# Fitting a minibinder to a DUF3795 protein

The surface this binder covers, on a DUF3795 domain-containing protein from Candidatus Thorarchaeota, has two characters. One part is an aromatic patch of tryptophan, tyrosine and phenylalanine. Beside it runs a charged rim, where acidic side chains mingle with lysines. The 94-residue minibinder lays its third helix across the patch and much of its second along the rim.

Target sequence: MTESTIAYCGLDCATCPAHLAWKNDDDKLRKKQAAEWGSPDYPITAEEINCVGCKVDAEPKFKFCAACGVKSCASERGVETCAHCDDYGCDTLEGWLQQAGDELRQKLEKMRAAL

Starting binder: SKKEKALKRKEKLRKRARRILRAMKKGDYSMKEAEDLLIEAERLFRLLKKLGMIKEAKDVMRNVREVRKIFMKRHMINLQRKIVRSPLGLNHHN

This is the structural model for those sequences.
């Protein structure tokens, strides 16, 4: 796996439903994921389930990417991932990791140790 | 020029951001308008970086930062949780 497929937060775009739906042009996955991710408070349509990858300078991107604090901070700082950041473990990253669980945290720790 | 057009977009976006932030503080704003602002900011950030205008790119992100934080807090916490759990919490076996 290349670093180009690993998002700033450590998630792998290769397993992201929005990326897979775009890559495979998979309308069934789009419908399923729109139903799972959307809510009355923030509706999501199947047509919105697309993402080329948050680190790729191209369209389309899933609309969450524009609001993501991890992406915003890391991209602004010019770091490759949060594992590469001098402020590793900051509140922004911790908020994200609290939702993602130990597997993603362990992945980032391994990436950082290997630097 | 492309740089002049980008700078005009940056200033227009900054004015939009201030207007939307004021509306958000009053609780009288369009979720769609706030979302569109953030999407345009991300696109303009990438364009400015491509043009070598790094300071201006950082300004774009700074100018929308408070709107982004409020938008995330008010509208996207549940979605954030769903996204991080959608790959089944599994790694990159592909």

Every structure and every effect on binding here is a computational prediction, not a measurement. Each variant is built on, and compared with, the best design so far, called the parent sequence.

## The aromatic patch and its borders

Q: Binder Leu79 nestles among target Trp37, Tyr42, Ile44, Phe62 and Phe64. What is the expected affinity change for L79Y?

A: A large decrease. Tyrosine keeps the same neighbours, but binder Glu42 loses its packing against target Lys61 and Lys71. The larger, more polar side chain may fit only by disturbing the interface elsewhere.

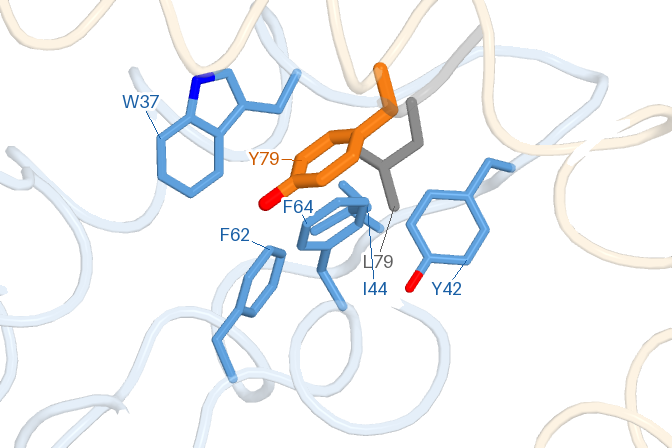
L79Y, with the old side chain gray, the new one orange, and target Trp37, Tyr42, Ile44, Phe62 and Phe64 blue. The close-ups each come from a single predicted structure, whose polar contacts are dashed; the discussion ignores those that don't recur across predictions.

Q: Binder Arg46 forms salt bridges with target Asp57 and Glu59, Arg81 touches target Gln99, and Lys82 hydrogen-bonds to the target backbone around Trp37. After R46P+R81N+K82H, how well is the binder predicted to bind?

A: Far less well, and in a different pose. Pro46 and Asn81 find no steady partners, while His82 hydrogen-bonds to target Glu36. Proline may disrupt helix 2, though its effect isn't isolated.

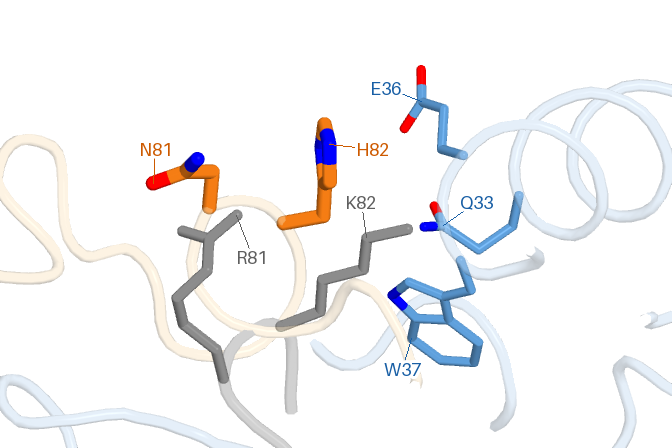
R81N+K82H with target Gln33, Glu36 and Trp37, the old binder overlaid on the new pose.

Q: Binder Met76 rests against target Tyr42 and Phe64. Does M76K make a better predicted binder?

A: No, a worse one. The pose shifts, and Lys76 touches target Gln99 while its backbone hydrogen-bonds to target Ser39. A charged tip probably suits the aromatic rings less than greasy methionine does.

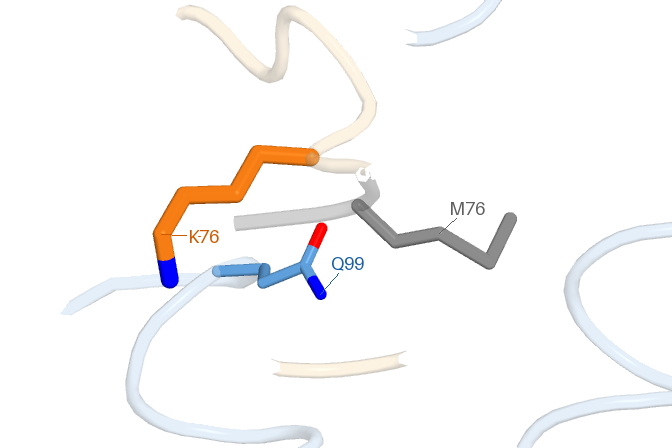
M76K near target Gln99, the old binder overlaid on the new pose.

Q: Binder Phe71 touches target Tyr42, Gln80 lies against target Phe64 and Trp96, and Ser86 hydrogen-bonds to target Trp37. For modelled binding, is F71D+Q80K+S86N an upgrade or a downgrade?

A: A steep downgrade, and the binder can no longer be placed reliably. New charges beside aromatic rings could be costly, but any of the mutations may contribute.

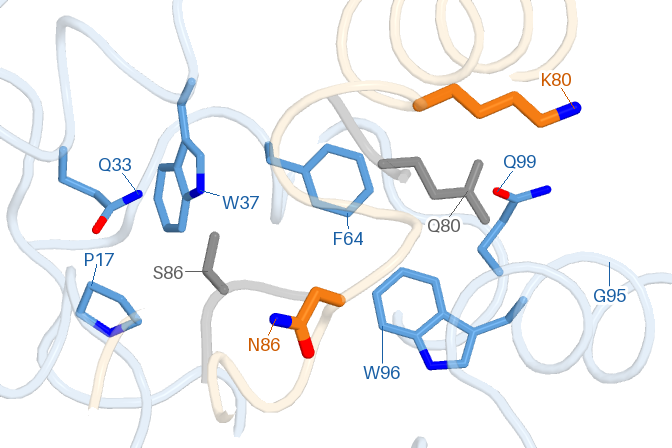
Q80K+S86N, overlaid on the parent's pose, near target Pro17, Trp37, Phe64 and Trp96.

Q: Binder Ile83 sits against target Trp37, Phe62 and Phe64, with binder Met76 and Ser86 flanking it on the patch. If I introduce M76F+I83F+S86T, does predicted binding go down?

A: Yes, sharply, leaving no trustworthy pose. Each replacement is bulkier, so crowding is a plausible cause.

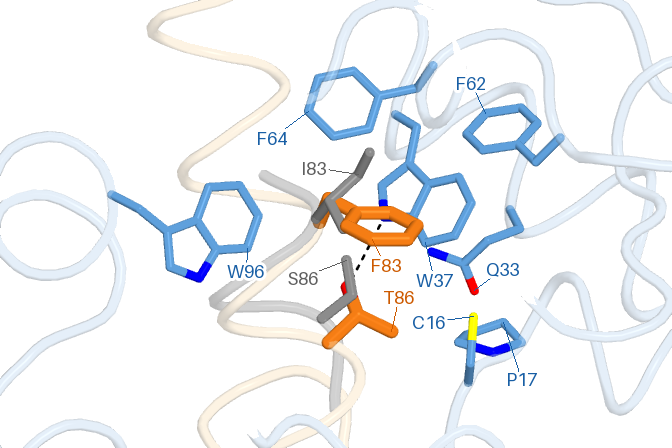
I83F+S86T near target Pro17, Trp37, Phe62 and Phe64.

## Between the charged rim and the patch

Q: Binder Glu42 lies against target Lys61 and forms a salt bridge with target Lys71. What affinity change is expected from E42K?

A: A large decrease, with no dependable placement on the target. Reversing the charge probably turns attraction to those lysines into repulsion.

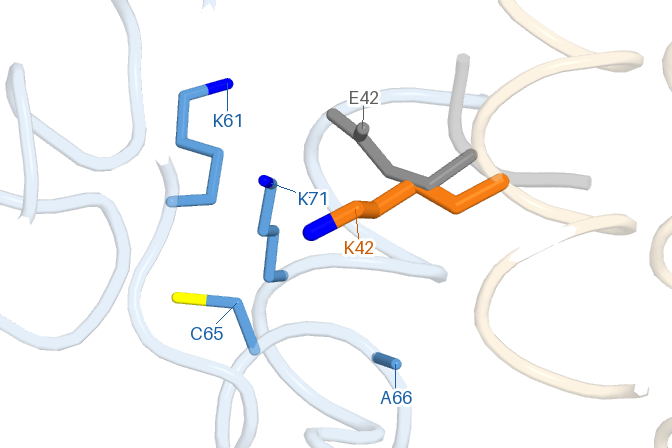
E42K beside target Lys61, Ala66 and Lys71.

Q: Binder Leu79 fills the aromatic patch, Gln80 meets target Phe64 and Trp96, and Arg81 meets target Gln99. After L79K+Q80Y+R81F, how does modelled binding fare?

A: Much worse, and the pose becomes uncertain. Burying lysine among aromatic rings is a likely cost, although the other mutations may share the blame.

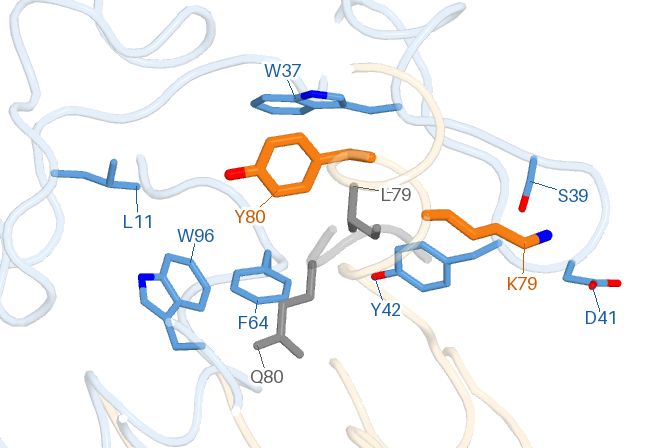
L79K+Q80Y, overlaid on the parent's pose, near target Trp37, Tyr42, Phe64 and Trp96.

Q: Binder Arg65 pairs with target Glu76, Ile83 sits in the patch, and His92 grazes target Asp12. Does R65K+I83F+H92D improve predicted binding?

A: No, it is far worse. Lys65 and Asp92 hold no lasting contacts, while Phe83 keeps the aromatic neighbours and adds target Cys16. The lost salt bridge or the extra bulk could be responsible.

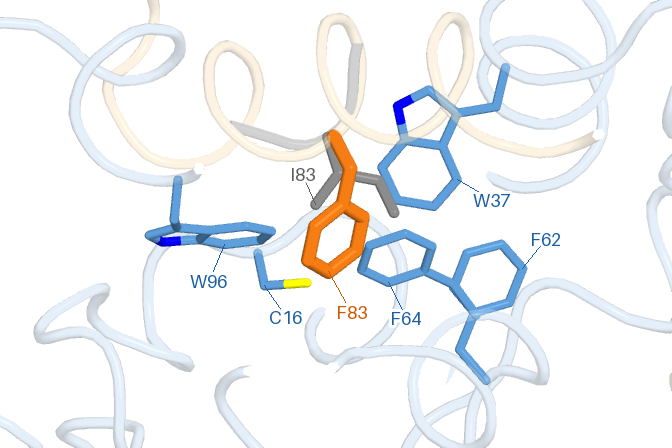
I83F among target Cys16, Trp37, Phe62 and Phe64.

Q: Binder Arg68 lies over target Ala67 and Ser72. Is R68Y a computed upgrade or downgrade?

A: A big downgrade. Tyrosine hydrogen-bonds to the target backbone at Ala67 and Gly69, but the pose shifts and binder Leu38 leaves target Ala66. A rigid ring may fit here less easily than flexible arginine.

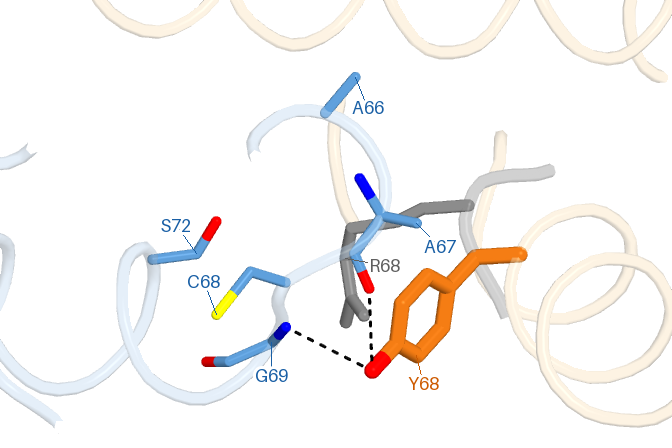
R68Y against target Ala67, Cys68, Gly69 and Ser72.

Q: Binder Glu42 pairs with target Lys71 and Arg43 with target Glu59, while Asn94 has no steady partner. If I introduce E42R+R43Q+N94D, does expected binding drop?

A: Yes, it drops. Arg42 takes over the salt bridge to target Glu59, which Gln43 only brushes. The bridge to target Lys71 is gone, as is binder Lys50's to target Asp57, and the new pairing apparently doesn't compensate.

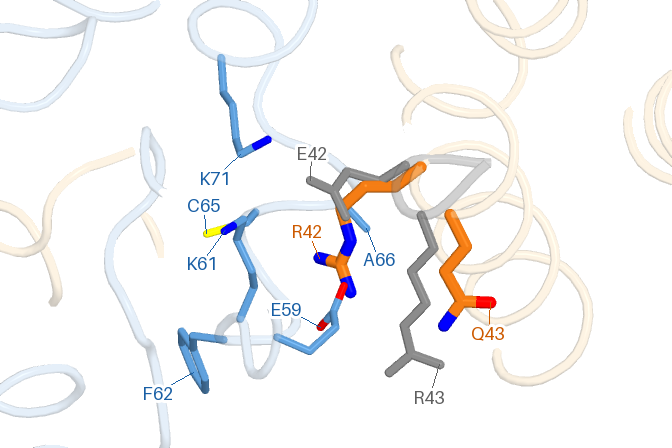
E42R+R43Q near target Glu59, Lys61 and Lys71.

Q: Binder Glu42 holds target Lys71, Leu79 occupies the patch, and Asn91 makes no regular contact. What is the expected affinity change for E42H+L79G+N91H?

A: A large decrease, without a reliable pose. Glycine offers no side chain to bury and histidine no negative charge, so patch and rim may suffer together.

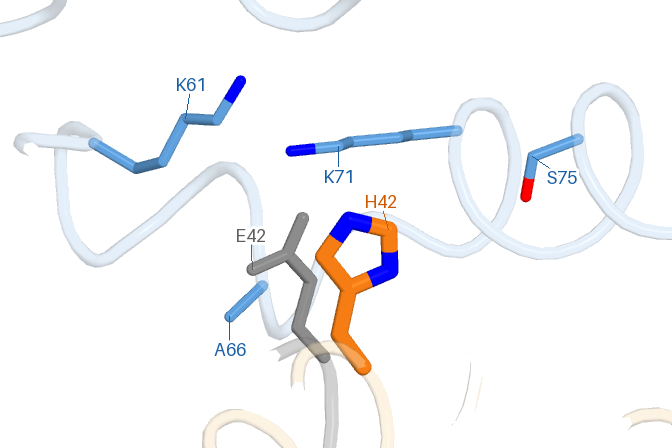
E42H near target Lys61, Ala66, Lys71 and Ser75.

## The helix ends and flanks

Q: Binder Lys50 forms a salt bridge with target Asp57, while Met53 and Ile77 make no consistent contact. After K50R+M53L+I77L, how well is the binder predicted to bind?

A: Better than before, and this variant replaces the starting binder as the parent sequence. Arg50 keeps the bridge and also rests against target Asp57, Leu77 skims target Gln99, and Leu53 stays unengaged. Arginine's broad tip may help, but the credit belongs to the set.

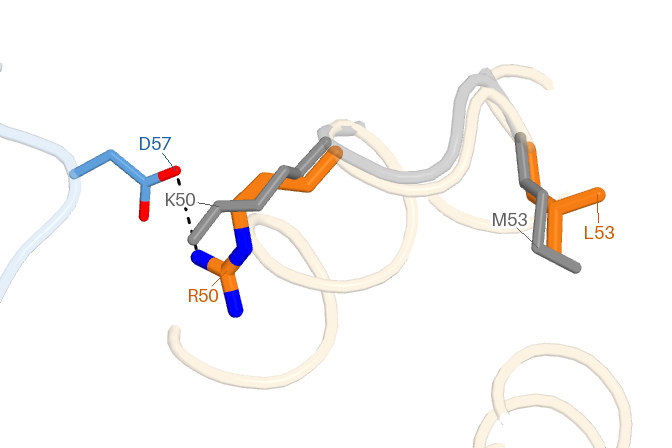
K50R+M53L with target Asp57.

Q: Binder Pro87, near the end of helix 3, just reaches target Thr15. Does P87T make a better predicted binder?

A: Yes, and it joins the parent sequence. Thr87 settles against target Leu11 and Cys16, and its backbone hydrogen-bonds to target Thr15. These gains seem to outweigh losses elsewhere, and removing proline, which lacks a backbone NH, may also relax the helix.

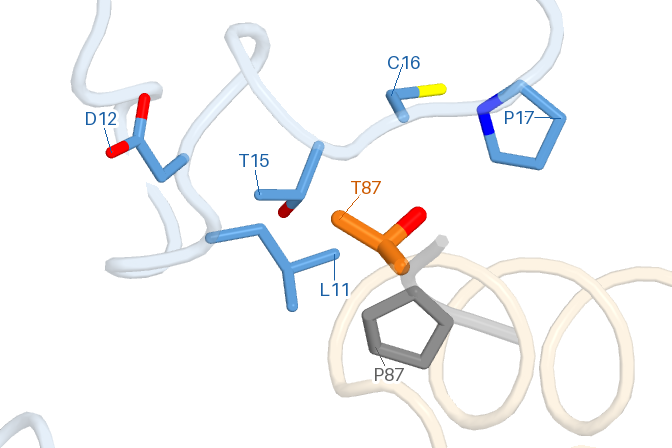
P87T beside target Leu11, Thr15 and Cys16.

Q: Binder Glu35 hydrogen-bonds to target Tyr42 and touches target Lys63, Lys58 grazes target Glu76, and Leu90 meets target Glu103. For modelled binding, is E35K+K58E+L90R an upgrade or a downgrade?

A: A severe downgrade. The pose shifts, with Lys35 moving to target Asp41, Arg90 to target Thr15 and Leu20, and Glu58 disengaging. Each charge reversal would face a like charge in the old pose, which may explain the move.

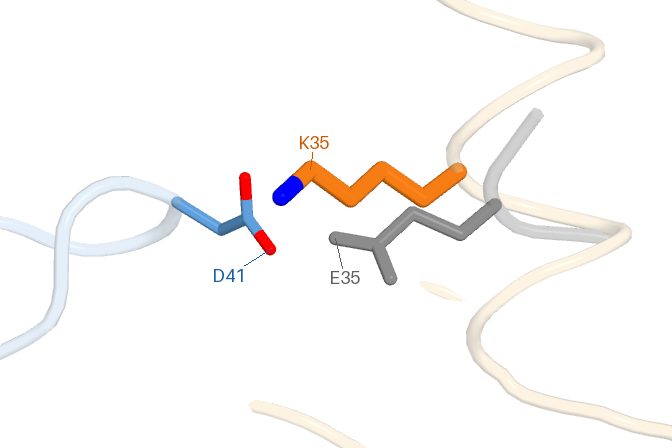
E35K near target Asp41, the old binder overlaid on the new pose.

Q: Binder Arg68 still covers target Ala67 and Ser72. If I introduce R68W, does predicted binding go down?

A: Yes, a long way. Tryptophan contacts target Ala67, Cys68 and Gly69, but binder Leu79 loses target Phe62. As with tyrosine, a large ring here seems to gain local contacts at the expense of the wider fit.

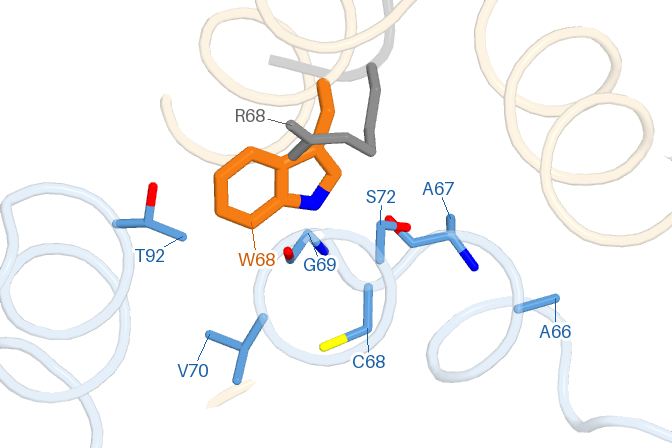
R68W against target Ala67, Cys68, Gly69 and Ser72.

## Along helix 3 and back to the rim

Q: Binder Val84 touches target Leu11 and Ala100, while Lys10 and Val64 have no steady target partners. What affinity change is expected from K10L+V64T+V84A?

A: An increase, so all three enter the parent sequence. Ala84 sits against target Trp96 and Ala100, and binder Arg62 gains a salt bridge to target Glu76. Smaller alanine may seat the helix better, though Leu10 and Thr64, still off the interface, could act through the fold.

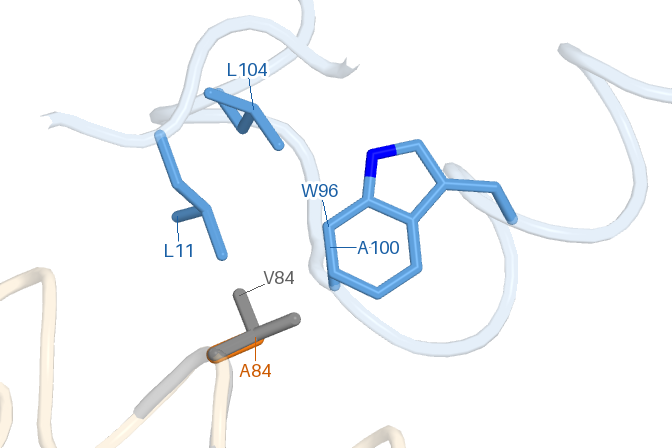
V84A among target Leu11, Trp96, Ala100 and Leu104.

Q: Binder Leu38 covers target Ala66 and Ala67, Arg81 now only skims target Gln99, and Ser86 hydrogen-bonds to target Trp37. After L38F+R81H+S86K, how well is the binder expected to bind?

A: Less well. Phe38 keeps the alanines, His81 hydrogen-bonds to the backbone of target Gln99, and Lys86 pairs with target Glu36. However, Lys86 gives up serine's hydrogen bond and approaches target Lys32, which may contribute to the decline.

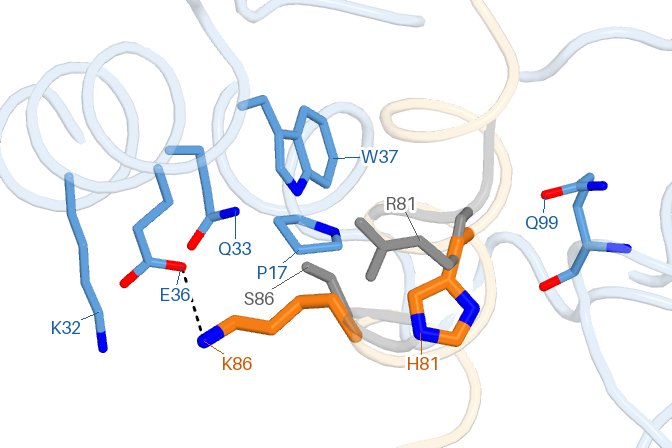
R81H+S86K near target Lys32, Glu36, Trp37 and Gln99.

Q: Binder Arg62 pairs with target Glu76, Leu79 fills the patch, and Leu88 touches target Leu11. Does R62A+L79T+L88G improve computed binding?

A: No, it is much worse. Ala62 and Gly88 lose their partners. Thr79 hydrogen-bonds to the backbone of target Trp37 but no longer reaches target Ile44 or Phe62, probably leaving the patch underfilled.

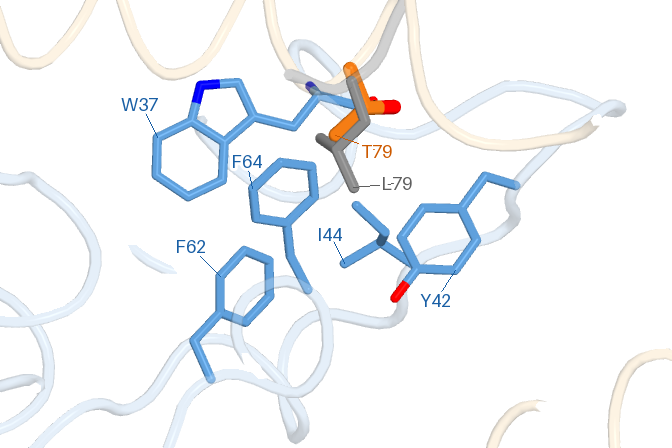
L79T among target Trp37, Tyr42, Ile44, Phe62 and Phe64.

Q: Binder Glu42 pairs with target Lys71 and Arg46 with target Asp57 and Glu59, while Thr64 is unengaged. Is E42D+R46Y+T64V a predicted upgrade or downgrade?

A: A downgrade. Asp42 keeps its salt bridge but loses its packing, and Tyr46 touches target Asp57 without a charge to offer. Binder Arg62 also loses its bridge, so weaker pairing along the rim is a reasonable guess.

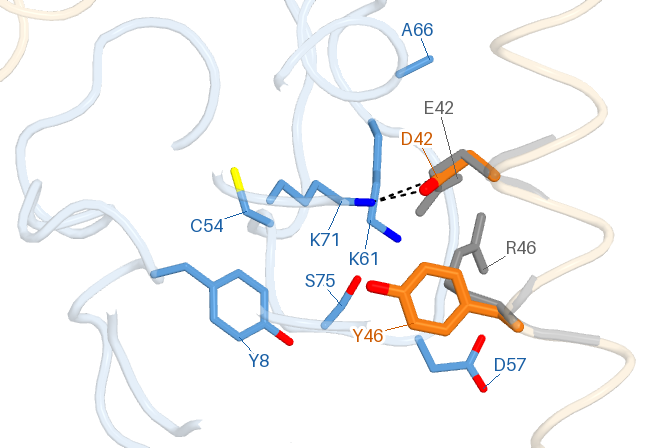
E42D+R46Y near target Asp57, Lys61, Ala66 and Lys71.

## The whole interface

The best design carries K10L+K50R+M53L+V64T+I77L+V84A+P87T and is predicted to bind far better than the start, with a confidently modelled interface.

Final binder: SKKEKALKRLEKLRKRARRILRAMKKGDYSMKEAEDLLIEAERLFRLLKRLGLIKEAKDVMRNTREVRKIFMKRHMLNLQRKIARSTLGLNHHN

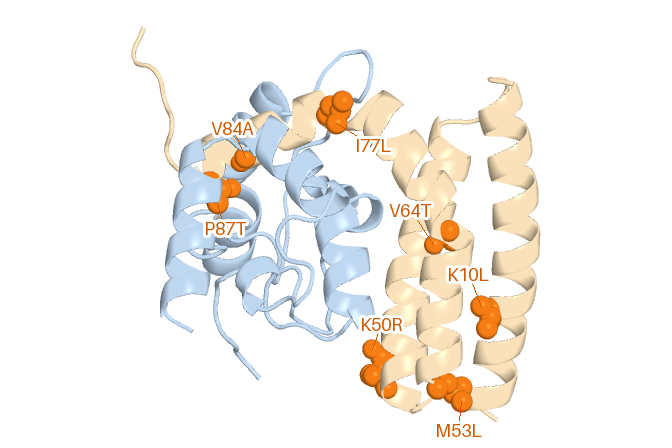
The final complex, with the target pale blue, the binder pale orange, and side chains that differ from the start as orange spheres.

On the aromatic patch, the predictions favor medium-sized hydrophobic side chains: binder Met76, Leu79 and Ile83. Lysine at 76 and tyrosine at 79 each hurt on their own, while the case against phenylalanine at 83 rests on combined mutations. Toward the helix end, they favor compact binder residues: Ala84, the hydrogen-bonding Ser86, and Thr87, the only gain traced to a single mutation.

Along the rim, they favor complementary charges: binder Glu42 facing target Lys71, binder arginines at 43, 46 and 50 facing the target's Asp57 and Glu59 loop, and those at 62 and 65 facing target Glu76. They weigh against a positive charge at binder position 42, large rings in place of binder Arg68, and anything that charges, crowds or hollows out the hydrophobic centre.